Mutations in a nanobody designed against acyl carrier protein

Target, acyl carrier protein from Eubacteriales (possibly a single domain): MLEEKIKTILCEMQNINPKDITLKTNLIRDIEMSSIEVMNLCGIIEENFDVEILDEDIITIQTVEDIVSYVKGKMENIV

Starting nanobody (VHH): QVQLVESGGGLVQAGGSLRLSCAASGFRRRPRVTYWYRQAPGKEREWVAAIDRSGSITEYADSVKGRFTISRDNAKNTVYLQMNSLKPEDTAVYYCYVDLRDKYWGQGTQVTVSA

Folding the sequences together gives this model.
């Protein structure tokens, strides 16, 4: 499942328990990620899923659900 | 194949300056973030600074703010750490670091600051 893979990446990066996050979890407000940490997460996701996250789209990524939807859209458009 | 190679370390008196370089090669995609870490004798590795791929977003540890500047030259695929106003407590091995699918560390470069 794409959702579970993305949650695993985020939790390993931030050293948090997967049980403590949901699709509605906000990266900055709830996890307190900095701008550099959000950028790093985007790079890890690009490498793991072989997608490109456009710089202008990063600012629209606020929740776990936003990441999942963005990556899913990129993967579906490639196919 | 993937390599991070630090250089520019050395011995310097307190108040002096050094410029470290981290040359990167072998990455399929340019990393979105490159970090500098350091490890002093008997201590754990600690974060020092970070820079994004464009070079416009930087972050620093409180202990080095105002003294250290991270920058990059994308044509050379190299990240720099300009260290000014060096203190003996800055003595450490300095590592560049990239976190992608795997964790990539350089071999490190020794910085020694004498009183």

The site is largely helical. On the target, hydrophobic I36 and M39 lie beside polar S34 and N40, while E46, E47, D50 and D55 form an acidic patch. Numbering is sequential along each chain, not by an antibody scheme. All structures and outcomes here are computed predictions, and no binding has been measured.

Variant 1 combines I57->L in CDR2 with D99->N in CDR3. I57 packs against target I36, and D99 grazes target N40 and I44. The predicted result is a gain in binding over the starting design. L57 reaches target S35 as well as I36, and the backbone of N99 hydrogen-bonds to target N40. Leucine's shape may fit better, or removing a negative charge may suit this acidic protein. Both mutations carry forward.

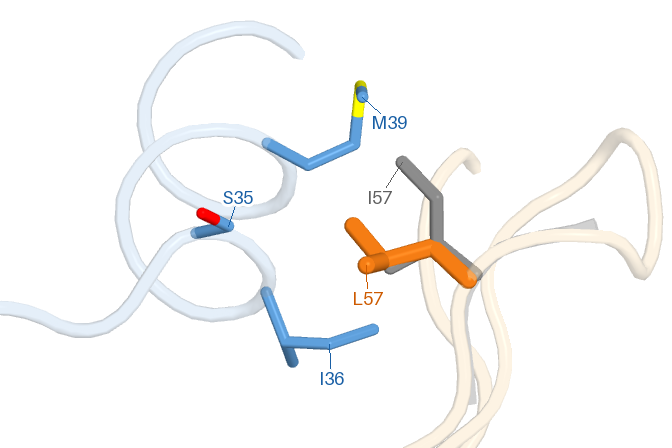
I57->L beside target S35, I36 and M39, with the old side chain gray, the new one orange and target residues blue. Throughout, dashed lines are the polar contacts of just the one model drawn; the description keeps to bonds found in a majority of the models.

Variant 2 makes Y35->N in CDR1 and D52->G in CDR2. Y35 rests against target I36 and N40, while D52 only brushes target I36 and M39. Predicted affinity drops steeply, and the running best stands. N35 has no lasting contact, and N99 loses its hydrogen bond. A new salt bridge from binder R53 to target E46 does not compensate. Asparagine is probably too short to replace the ring, though glycine may also loosen CDR2.

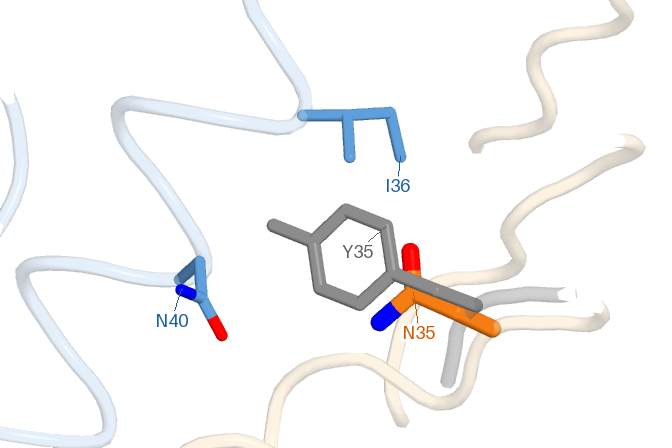
Y35->N with target I36 and N40.

Variant 3 changes the same residues, facing target I36, M39 and N40, through Y35->H and D52->T. In the model, it greatly underperforms the running best. H35 scarcely reaches target N40, and the N99 hydrogen bond again disappears, although T52 packs against target M39 and binder R29 bonds to the backbone of target V51. A smaller, more polar ring may be a poor substitute for tyrosine.

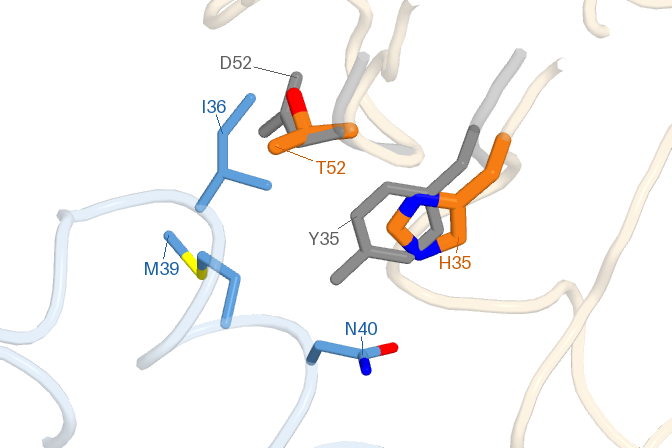
Y35->H and D52->T with target I36, M39 and N40.

Variant 4 pairs the reversion L57->I with N99->Y. L57 contacts target S35 and I36, and N99 bonds to target N40. The modeled complex is essentially unaffected, and neither mutation is kept. I57 gives up target S35, while Y99 packs against target M13 and I44 and retains the backbone bond, which needs no particular side chain. The changes may offset each other, or both may matter little.

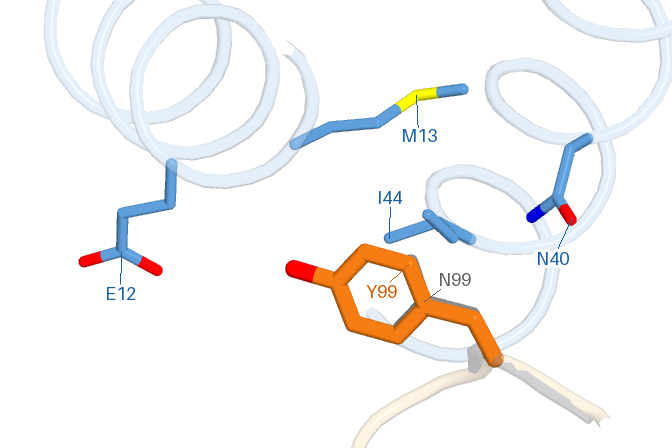
N99->Y with target E12, M13, N40 and I44.

Variant 5 introduces R29->Y in CDR1 and L100->Y in CDR3. R29 forms a salt bridge with target D50, and L100 lightly touches target G43 and I44. Computed binding shows a large loss relative to the running best. The model finds no reliable binding pose, so new contacts cannot be read. Losing a positive charge at the acidic patch is a plausible cause, as is added bulk at position 100.

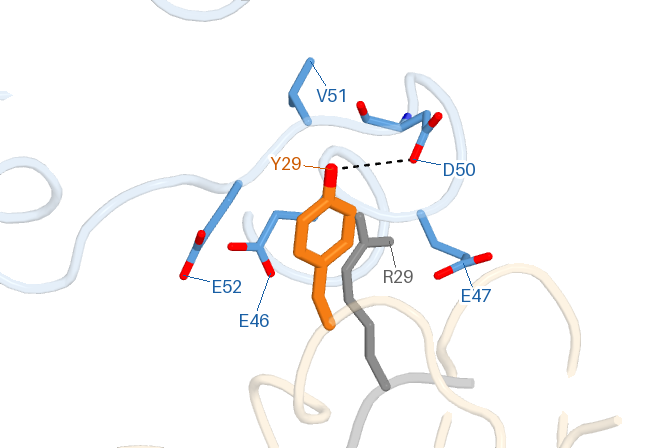
R29->Y with target E46, E47, D50, V51 and E52.

Variant 6 makes V33->A in CDR1 and K103->R in CDR3. V33 lies against target I36, M39 and N40, whereas K103 has no stable partner. Predicted affinity rises, and this becomes the running best. A33 touches only target N40, R103 hydrogen-bonds to the backbone of target E12, and binder L100 settles against target G43. The smaller side chain may let the surfaces seat more closely, or arginine's reach may supply the benefit.

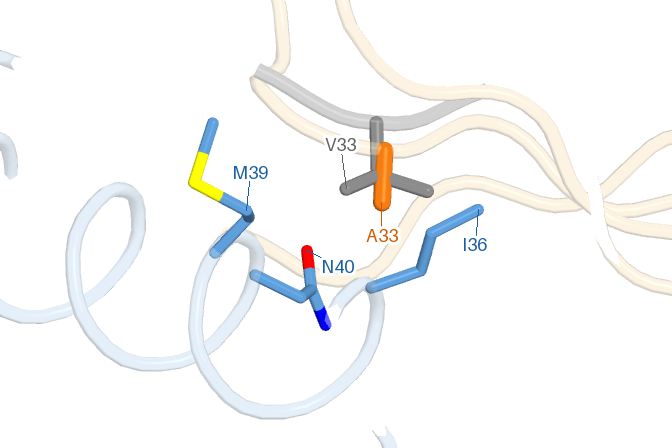
V33->A with target I36, M39 and N40.

Variant 7 carries Y35->I and D52->I. Y35 now packs against target N40, and D52 remains at the fringe of target I36 and M39. The binder is predicted to fall far short of the running best, and its placement is uncertain. Isoleucine might seem suited to these hydrophobic neighbors, but it has neither tyrosine's flat ring nor aspartate's polarity, and either could matter.

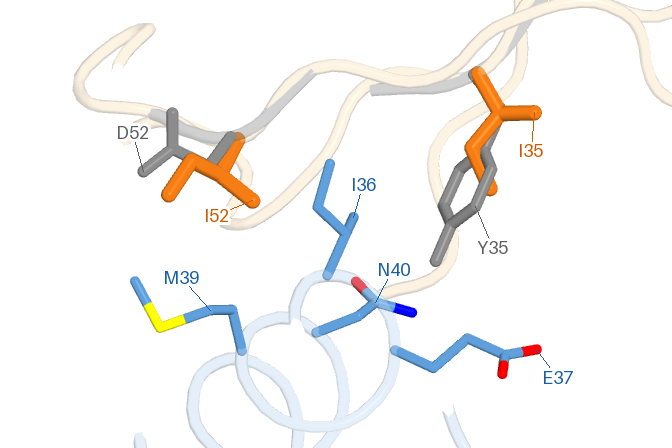
Y35->I and D52->I, laid onto the earlier design's pose, with target I36, E37, M39 and N40.

Variant 8 combines Y35->V with L57->H, replacing residues that pack against target N40 and I36, respectively. The modeled complex is strongly destabilized, with no dependable pose. A large loss with D52 intact strengthens the case for Y35, although polar histidine may also be a poor neighbor for target I36.

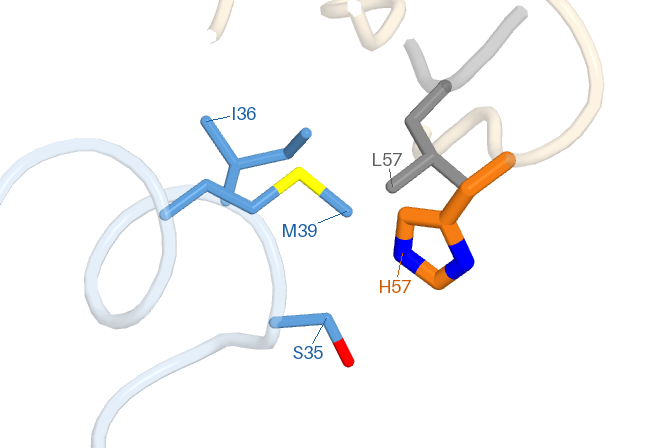
L57->H with target S35, I36 and M39.

Variant 9 alters CDR3 through R101->D and R103->T. R101 lies along target E47, and R103 bonds to the backbone of target E12. The prediction is parity with the running best, which is retained. D101 hardly touches target E47 and T103 has no persistent contact, while binder E59 gains a hydrogen bond to the backbone of target S35. These arginines appear dispensable, which suggests that V33->A contributed to the gain in variant 6.

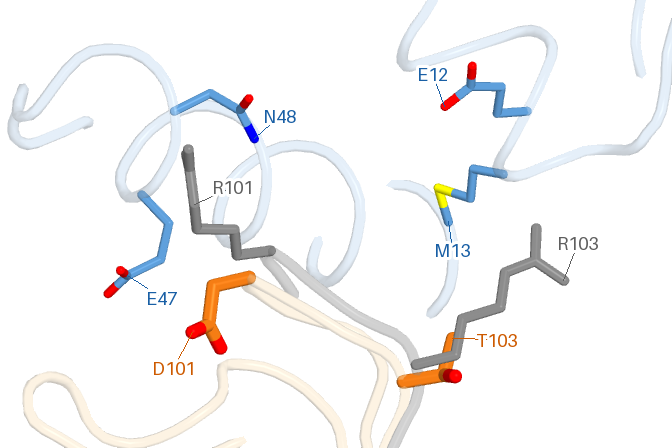
R101->D and R103->T with target E12, M13, E47 and N48.

Variant 10 makes R32->L in CDR1 and N99->Q. R32 stretches across target M39, C42 and G43, forms salt bridges with target E46 and D55, and bonds to the backbone of target I53. N99 now only skims target M13, N40 and I44. Expected affinity falls sharply, and no pose is trustworthy. Because leucine cannot reproduce arginine's polar contacts and N99->Q is conservative, R32->L is the likelier cause.

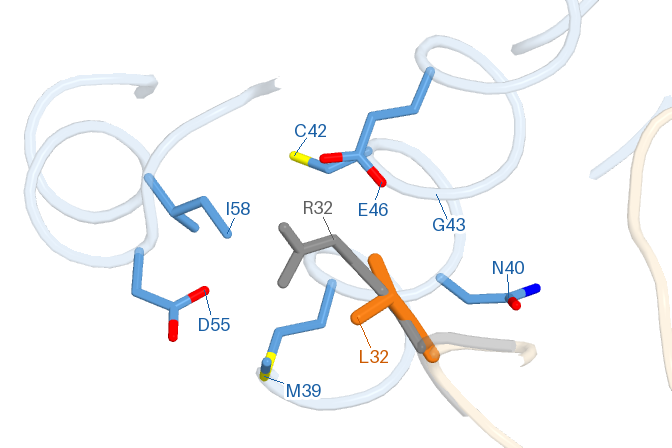
R32->L with target M39, N40, C42, G43, E46, D55 and I58.

Variant 11 introduces R29->S and L57->G. R29 packs along target E46 and E47 and pairs its charge with target E47 and D50, while L57 covers target I36. The model places this binder far below the running best. S29 and G57 only graze target E47 and I36, respectively, and binder L100 leaves target G43. Shortening both side chains probably costs charge pairing and hydrophobic burial together.

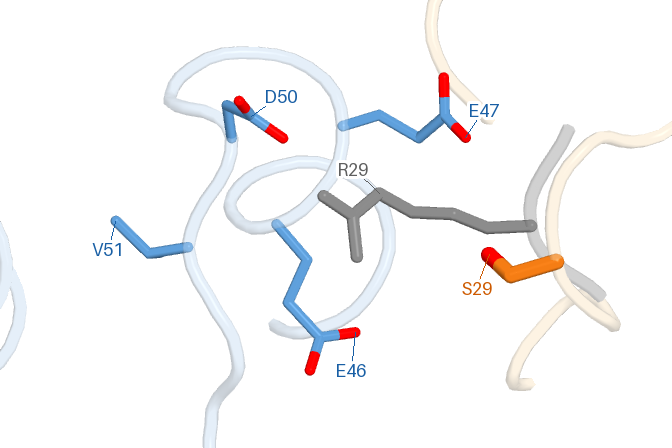
R29->S with target E46, E47, D50 and V51.

Variant 12 pairs R29->N with E59->M in CDR2. R29 engages target E47 and D50, while E59 hydrogen-bonds to target S34 and the backbone of target I36, against which it also packs. The predicted complex is much less stable, and its geometry is unresolved. Asparagine lacks arginine's charge and length, and methionine is a poor hydrogen-bond acceptor, so either mutation could be responsible.

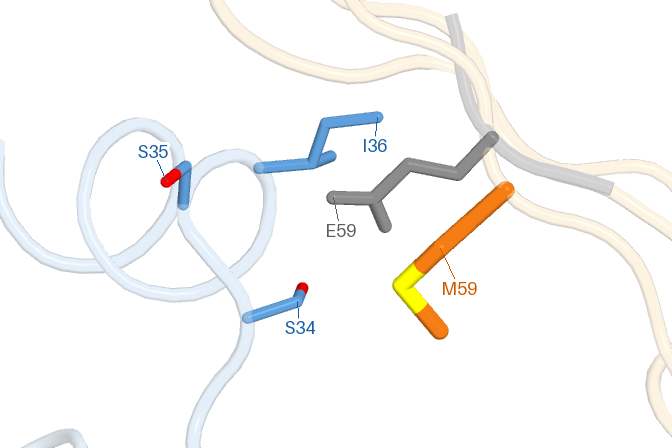
E59->M with target S34, S35 and I36.

Variant 13 makes A33->L and R103->I. A33 sits against target N40, and R103 reaches the backbone of target E12. Predicted binding suffers a large loss against the running best, with no convincing pose. Since position 103 tolerates threonine in variant 9, crowding by leucine at position 33 is the more likely explanation.

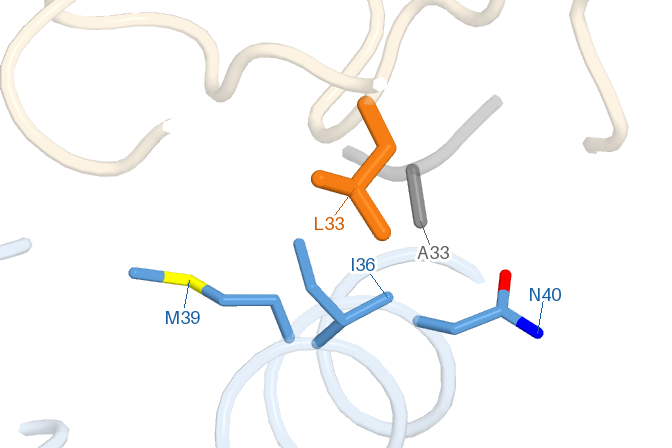
A33->L with target I36, M39 and N40.

Variant 14 combines R32->N with L57->I. R32 runs from target M39 to the acidic E46 and D55, and L57 contacts target I36. Computed affinity declines steeply. N32 bonds only to target N40, and binder R30 takes over the links to target E46 and I53. I57 packs against target S35 and I36, but binder E59 loses its bond to the I36 backbone and binder L100 leaves target G43. As L57->I appears without a net loss in variant 4, losing R32 is the probable cause, and its neighbor seems unable to replace it fully.

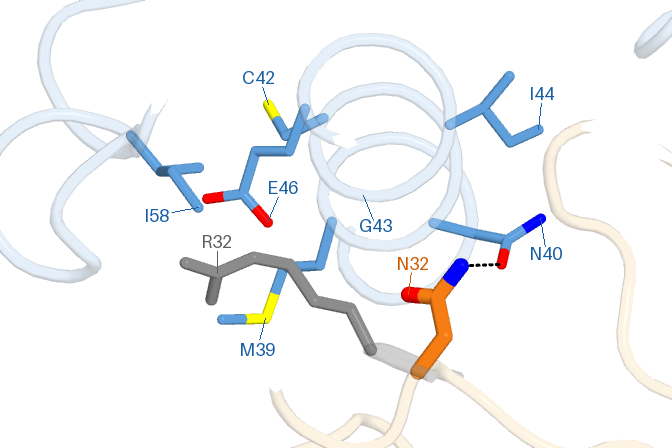
R32->N with target M39, N40, C42, G43, I44, E46 and I58.

Variant 15 carries D52->L and L100->Y. D52 borders target I36 and M39, and L100 packs against target G43. The binder is predicted to do far worse than the running best and cannot be placed reliably. Tyrosine may be too large against the target helix, or aspartate may support the shape of CDR2. Each position also changes in earlier large losses, so the cause remains open.

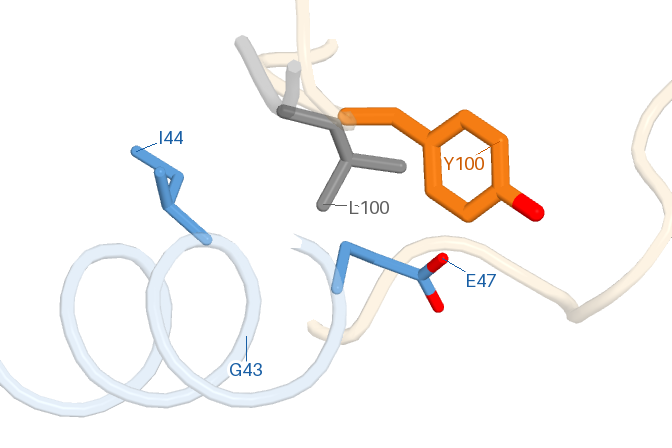
L100->Y with target G43, I44 and E47.

Variant 16 makes L100->H and D102->L in CDR3. L100 rests on target G43, and D102 has no regular contact. The modeled complex is stabilized, and both mutations are kept. H100 packs against and hydrogen-bonds to target E47, and binder R29 adds a bond to the backbone of target E46. Histidine, smaller than tyrosine, may offer a hydrogen-bond donor that fits here. L102 stays off the target, though removing its predecessor's negative charge could also help.

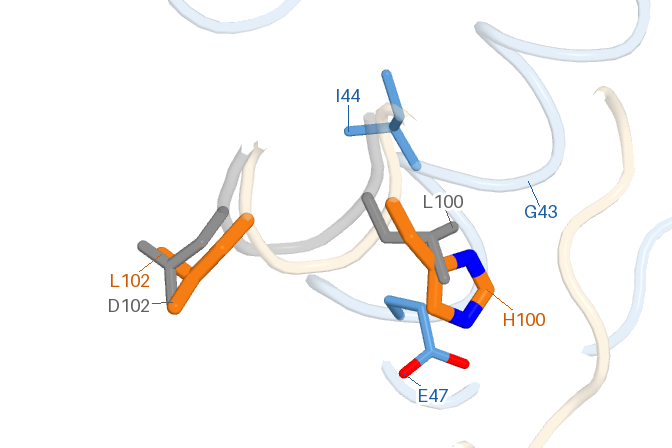
L100->H and D102->L with target G43, I44 and E47.

The best design overall is variant 16, which carries V33->A, I57->L, D99->N, L100->H, D102->L and K103->R. It has a confidently modeled interface and is predicted to bind far better than the starting nanobody.

Final sequence: QVQLVESGGGLVQAGGSLRLSCAASGFRRRPRATYWYRQAPGKEREWVAAIDRSGSLTEYADSVKGRFTISRDNAKNTVYLQMNSLKPEDTAVYYCYVNHRLRYWGQGTQVTVSA

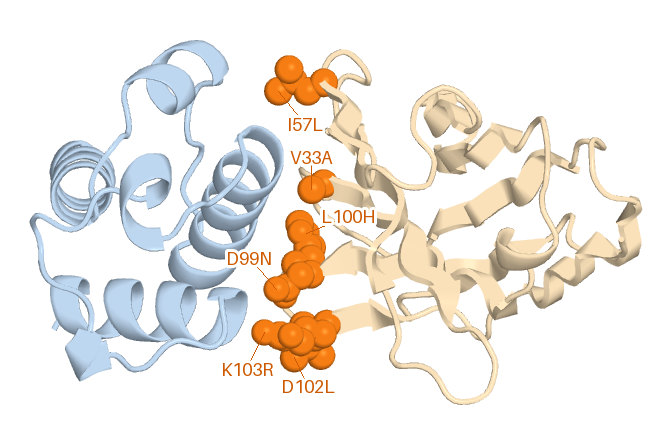
The whole final complex, with the target pale blue, the binder pale orange and side chains that differ from the start as orange spheres.

The predictions favor long, positively charged side chains at the acidic patch: binder R32 for target E46 and D55, and binder R29 for target E47 and D50. Histidine at binder position 100 adds a polar partner for target E47. Around target N40, they favor a small residue at binder position 33, tyrosine at 35 and a neutral residue at 99. Target I36 suits an aliphatic side chain at binder position 57, with binder E59 accepting hydrogen bonds from the adjoining S34 to I36 stretch. Binder positions 101 and 103 appear more permissive.

The predictions disfavor neutralizing binder R29 or R32, replacing Y35, D52 or E59, putting glycine or histidine at 57, and placing leucine at 33 or tyrosine at 100. Every variant changes a pair of residues, so these assignments are inferences, least certain for D52, whose weak contacts do not explain the losses, and for E59, which changes only alongside R29.